The target was a putative bacterial toxin of the PIN family, from a toxin-antitoxin system, and the sequence used may be just one domain of it. Its binding site was a largely helical surface with a hydrophobic middle and polar edges.

Target sequence: MKVKILQIIIDTNVLISALRSQFGTSFRLLSLIGDSRFQTNLSVALVLEYEDVSKRPALNLQLTHQEIDDVLDFLCQTASLREIFYLWRPTLRDPKDDFVLELAVESNCDYIVTFNTKDFAEAEKFGIKAIKPNELLQIIGEIK

The starting design, a 74-residue minibinder: MSPRELLREFERMAARNFPEDAERDFVRIFREAVRTGDVAEAMEATFELADQYPIPILLQVFNYLNPLKAILEQ

The binder's third and fourth helices lay against target residues including Leu19, Phe27, Leu30, Val71 and Phe74, with Gln22, Ser31, Glu67 and Asp70 around them. All structures and binding outcomes here were computed, and none was measured. Each candidate carried one replacement and was compared with the running best, initially the starting design.

With valine in place of the binder's Phe62, predicted affinity went down sharply. The phenylalanine had rested against target Phe27 and Ser31, whereas the variant had no reliable bound arrangement. Valine was probably too short to stand in for the ring.

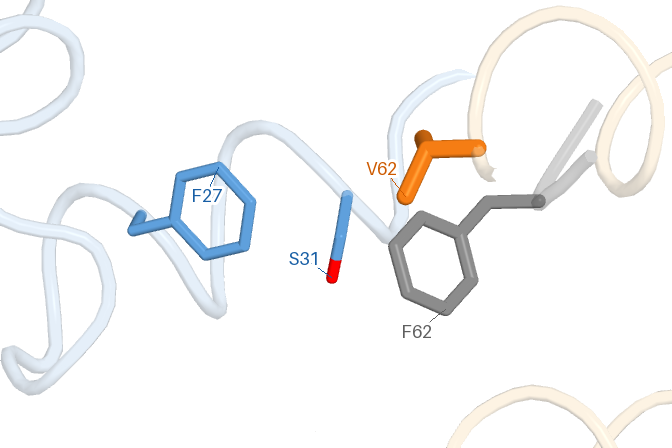
Valine in place of binder Phe62 near target Phe27 and Ser31, with the old side chain gray, the new one orange and target residues blue. Each close-up shows one of several predicted models, with close polar atoms joined by dashes; the description keeps to bonds found in a majority of the models.

For the candidate with glycine in place of binder Asn63, computed affinity held about steady. Asparagine had leaned on target Phe74, which glycine only grazed, and small contact gains and losses appeared elsewhere. The side chain seemed dispensable at this stage, and the starting design was kept.

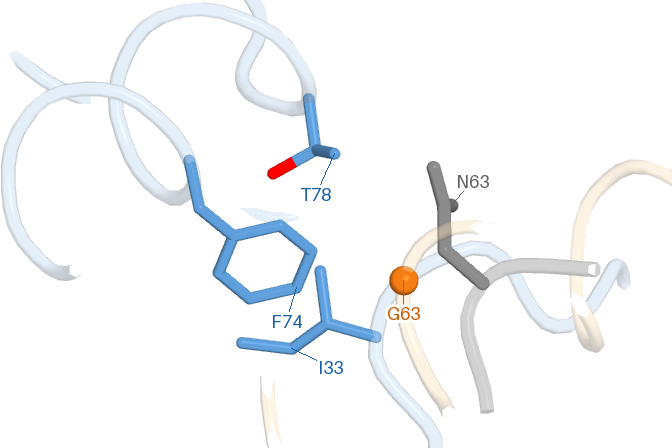
Glycine in place of binder Asn63, with target Ile33, Phe74 and Thr78.

Aspartate in place of binder Ile55 was worth a look, because it greatly impaired predicted binding. Isoleucine had nestled against target Leu19 and Phe27, and the variant could not be placed with confidence. Burying a carboxylate among such nonpolar groups costs it its water, a likely source of the trouble.

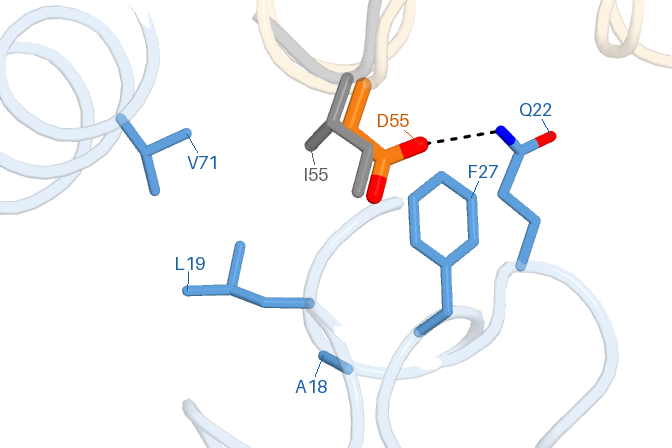
Aspartate in place of binder Ile55, with target Leu19, Gln22, Phe27 and Val71.

All told, the candidate with proline in place of binder Ala50 was predicted to bind far more weakly. Alanine had touched target Gln22 and hydrogen-bonded to it through the backbone. No dependable complex emerged with proline, which lacks a backbone NH and may have distorted this part of the third helix.

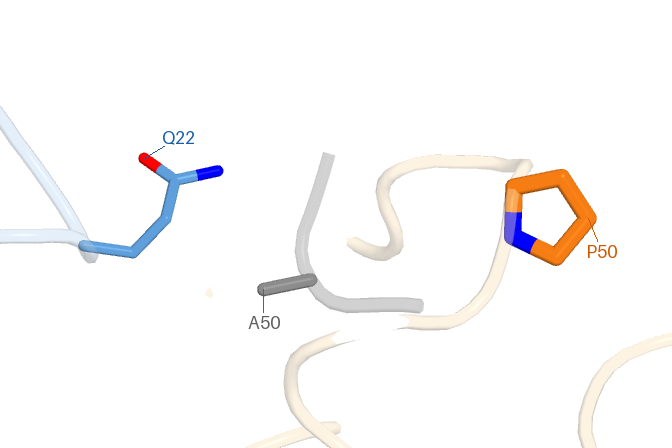
Proline in place of binder Ala50, laid onto the earlier design's pose beside target Gln22.

In the modelled complex, tyrosine in place of binder Phe62 bound much less favorably than the running best. Tyrosine still met target Ser31 but lost Phe27, and binder Leu59 came off target Phe74. An aromatic ring alone was apparently insufficient, and the added hydroxyl may have shifted the fit.

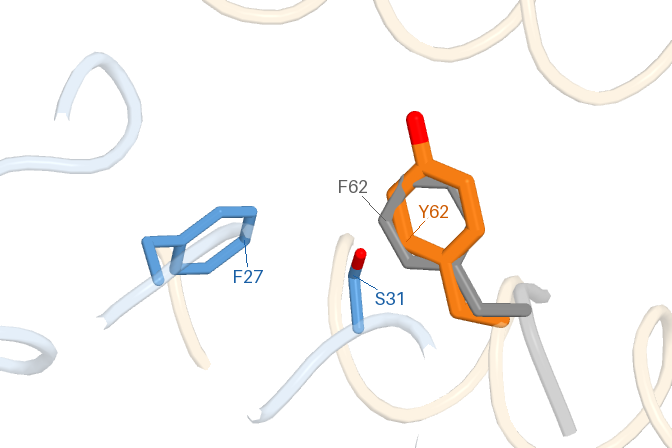
Tyrosine in place of binder Phe62, with target Phe27 and Ser31.

With arginine in place of binder Met43, the binding outlook was likely positive. Methionine had only brushed target Ser31 and Leu32. Arginine lay against both and hydrogen-bonded to the side chain and backbone of Ser31. Those bonds plausibly outweighed the nearby like charge of target Arg28 and the lost contact between binder Phe47 and Ser31. This candidate became the running best.

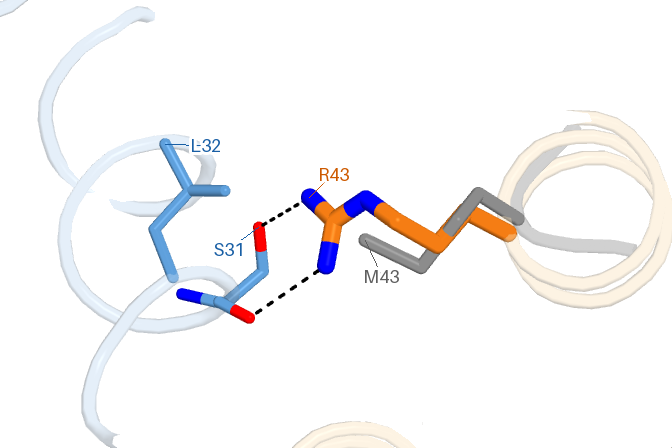
Arginine in place of binder Met43, with target Ser31 and Leu32.

Glutamine in place of binder Pro54 sent predicted affinity steeply down. The proline, in the loop before the fourth helix, had hardly reached target Glu67, yet the variant had no convincing docked position. So light a contact did not explain the loss, though proline's rigidity may have held the loop in shape.

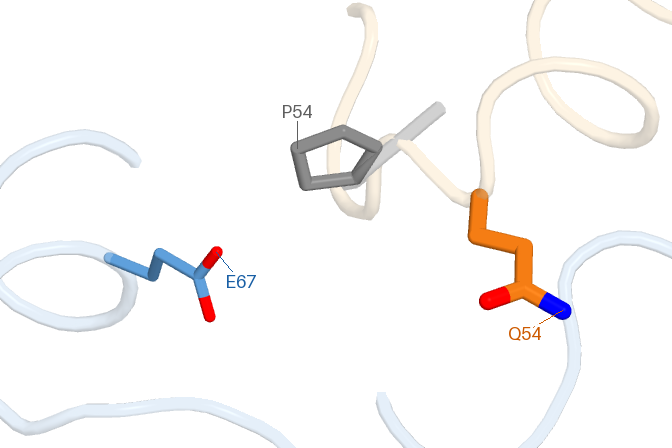
Glutamine in place of binder Pro54, laid onto the earlier design's pose beside target Glu67.

For leucine in place of binder Gln60, computed affinity declined severely. Glutamine had made no lasting contact with the target, and the leucine variant's placement was uncertain. The contacts offered no explanation.

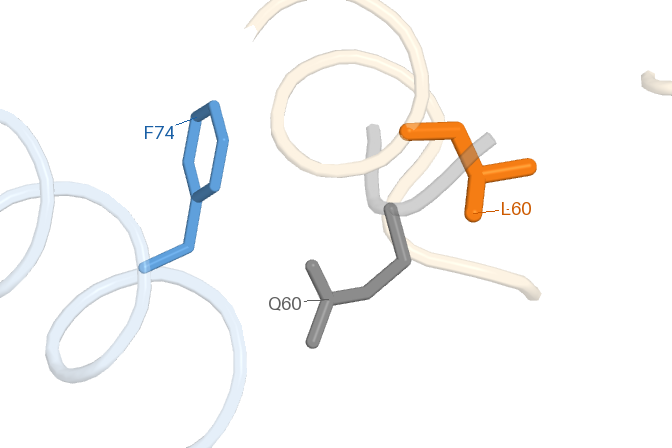
Leucine in place of binder Gln60, laid onto the earlier design's pose near target Phe74.

Asparagine in place of binder Leu58 deserved a look, as it improved predicted binding. Leucine had touched target Phe27, whereas asparagine hydrogen-bonded to target Gln22. Binder Phe47 also regained target Ser31, and binder Ile55 reached target Leu63. Pairing amides at the edge of the hydrophobic patch seemed worth more than the lost packing. Asn58 joined Arg43 in the running best.

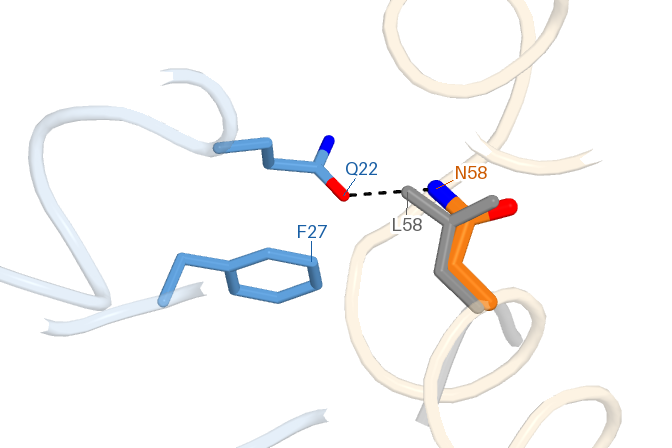
Asparagine in place of binder Leu58, with target Gln22 and Phe27.

On balance, the candidate with tryptophan in place of binder Gln60 was predicted to bind more strongly. Glutamine had by now just skimmed target Phe74, while tryptophan covered both Phe74 and Gln77. Binder Asn63 gained a hydrogen bond to the backbone of target Ile33, although binder Lys69 lost its salt bridge to target Asp35. Since leucine had fared badly here, albeit before Asn58 arrived, the broad ring probably mattered more than hydrophobicity alone. Trp60 was carried forward too.

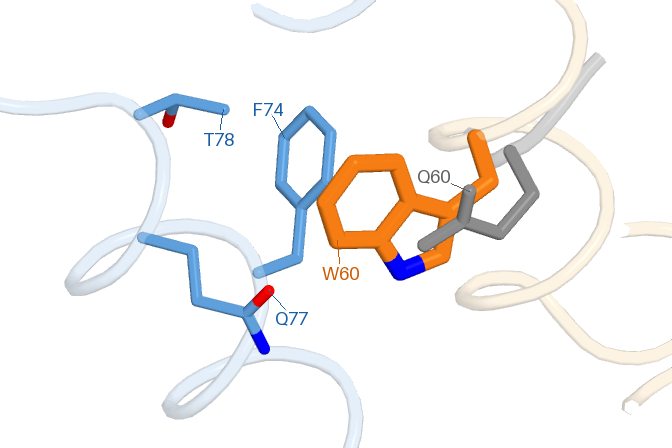
Tryptophan in place of binder Gln60, with target Phe74, Gln77 and Thr78.

Modelled with the target, the candidate with histidine in place of binder Phe62 bound far less favorably than the running best. Phenylalanine's packing on target Phe27 and Ser31 gave way to no trustworthy arrangement. The smaller, more polar ring was presumably a poor partner for Phe27.

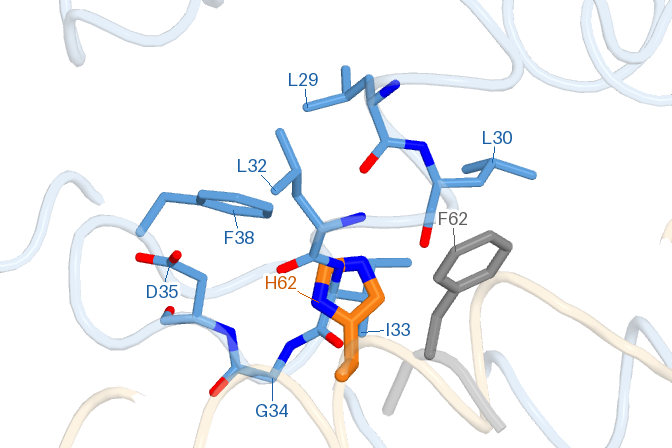
Histidine in place of binder Phe62, laid onto the earlier design's pose, with target Leu30, Leu32, Ile33 and Asp35.

For valine in place of binder Ile55, the binding outlook was likely neutral. Isoleucine was then touching target Leu19, Gln22 and Leu63. Valine kept Gln22 and traded the leucines for target Val71, suggesting some latitude for a branched hydrophobic side chain. The running best retained isoleucine.

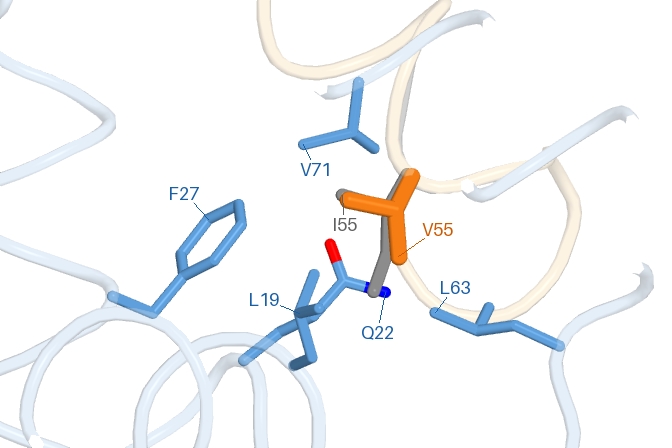
Valine in place of binder Ile55, with target Leu19, Gln22, Phe27, Leu63 and Val71.

With methionine in place of binder Leu59, computed affinity dropped a long way. Leucine had sat among target Phe27, Leu30, Val71 and Phe74, and methionine kept all but Phe27. Its flexible, unbranched chain seemingly filled this hollow less well.

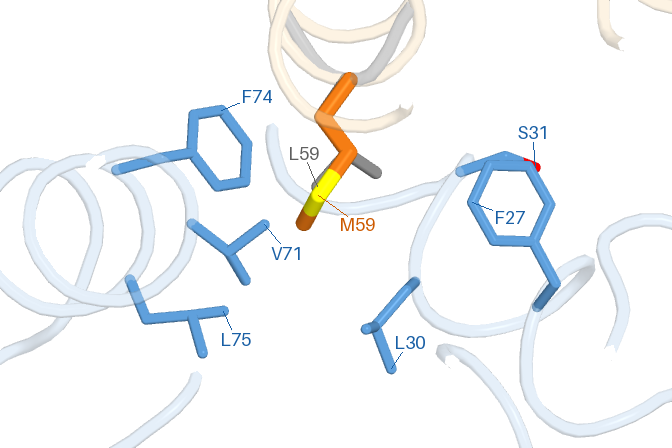
Methionine in place of binder Leu59, with target Phe27, Leu30, Val71 and Phe74.

For leucine in place of binder Phe62, predicted affinity declined greatly. Like tyrosine, leucine kept target Ser31 and lost Phe27. Binder Arg43, Phe47 and Ile55 also shed contacts with target Leu32, Arg28 and Leu63, respectively. Taken together, the replacements here suggested a need for both phenylalanine's shape and its nonpolar character.

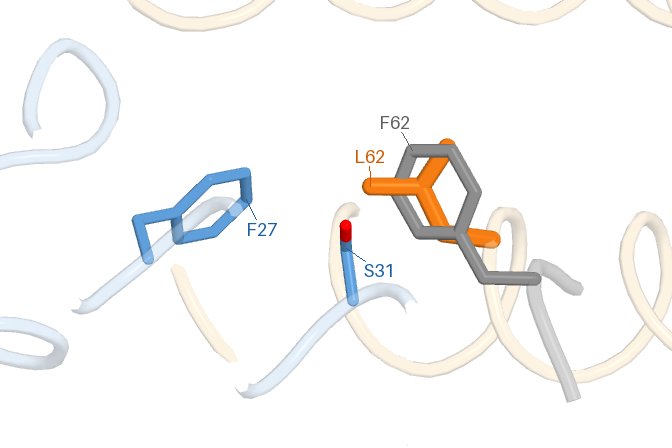
Leucine in place of binder Phe62, with target Phe27 and Ser31.

Arginine in place of binder Pro56 merited a look, because it impaired predicted binding. Proline had fitted against target Glu67, Asp70 and Val71. Arginine formed a salt bridge with Asp70 but left the other two, while binder Pro54 lost target Glu67 and binder Ile55 moved from target Leu19 to Val71. The charge pair apparently did not repay the loss of proline's compact fit.

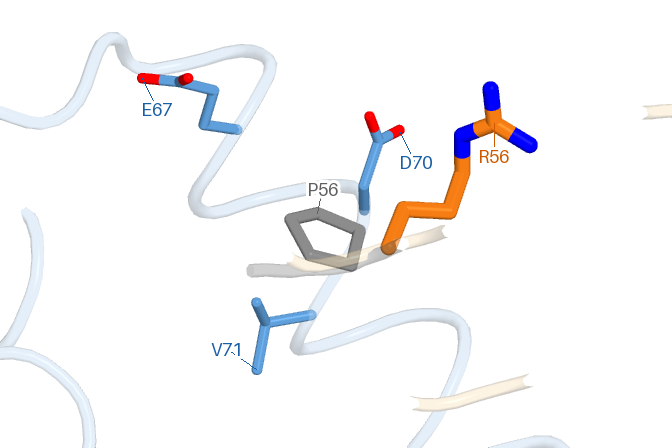
Arginine in place of binder Pro56, with target Glu67, Asp70 and Val71.

Overall, the candidate with asparagine in place of binder Ile55 was expected to bind much more weakly. Where isoleucine had met target Leu19, Gln22 and Leu63, asparagine yielded no credible complex. With aspartate also disfavored and valine tolerated, polarity looked like the problem, even without a charge.

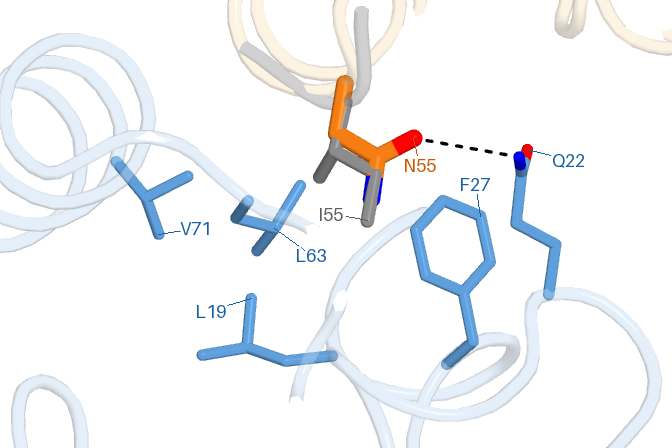
Asparagine in place of binder Ile55, with target Leu19, Gln22, Phe27, Leu63 and Val71.

In the computed complex, isoleucine in place of binder Leu59 bound far less favorably than the running best. It held target Val71 and Phe74 but lost Phe27 and Leu30. Binder Trp60 also left target Gln77, and restoring binder Lys69's salt bridge to target Asp35 did not compensate. As with methionine, shape seemed decisive, since isoleucine matches leucine in size but branches nearer the backbone.

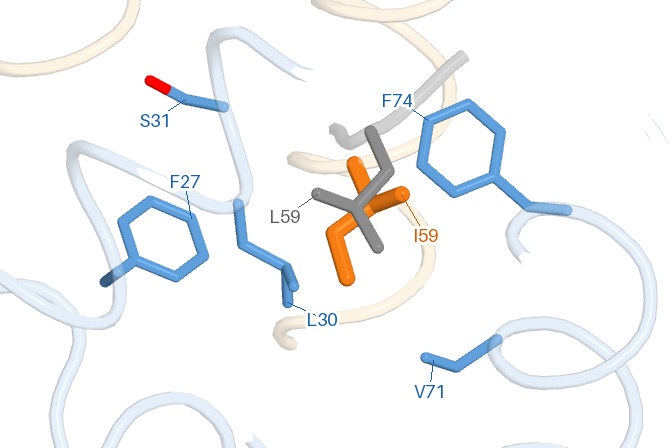
Isoleucine in place of binder Leu59, with target Phe27, Leu30, Val71 and Phe74.

With valine in place of binder Asn63, the predicted binding outlook was strongly negative. Asparagine had been touching target Phe74 and hydrogen-bonding to the backbone of target Ile33, and the variant found no secure placement. Glycine had been tolerated before that bond appeared, so either the bond had become important or valine's branching fitted poorly here.

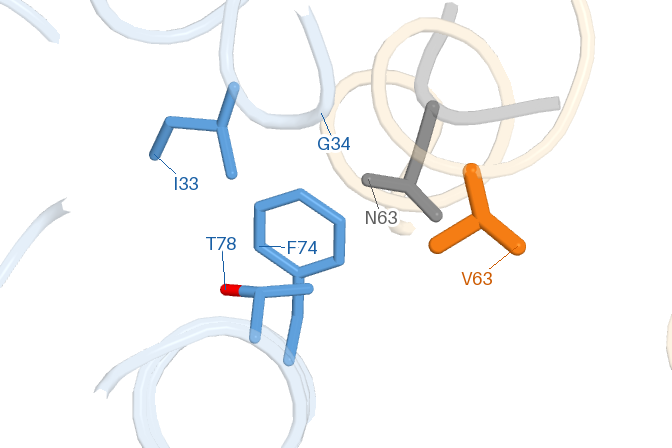
Valine in place of binder Asn63, laid onto the earlier design's pose, with target Ile33, Gly34, Phe74 and Thr78.

The best design overall combined arginine in place of Met43, asparagine in place of Leu58 and tryptophan in place of Gln60. It had a confidently modelled interface and was predicted to bind far better than the starting design.

Final sequence: MSPRELLREFERMAARNFPEDAERDFVRIFREAVRTGDVAEAREATFELADQYPIPINLWVFNYLNPLKAILEQ

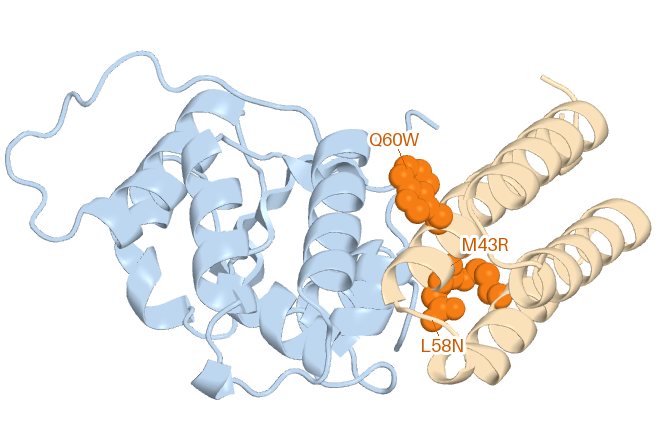
The whole final complex, with the target pale blue, the binder pale orange and the side chains that differ from the start as orange spheres.

For this target, the predictions favored a closely fitted hydrophobic center. That meant leucine at binder position 59 and phenylalanine at 62, both reaching target Phe27, and even similar side chains did much worse at either. Binder position 55 needed a branched nonpolar residue, isoleucine or valine. Binder Phe47 also lay against target Phe27, though it was never varied.

Around that center, the predictions favored side chains matched to particular neighbors: binder Arg43 bonding to target Ser31, binder Asn58 bonding to target Gln22, and binder Trp60 spreading over target Phe74 and Gln77. They also supported keeping the binder's Ala50, Pro54, Pro56 and Asn63. The things to avoid were polar groups at binder position 55, proline at 50, leucine at 60, valine at 63, and giving up close packing for a salt bridge at 56.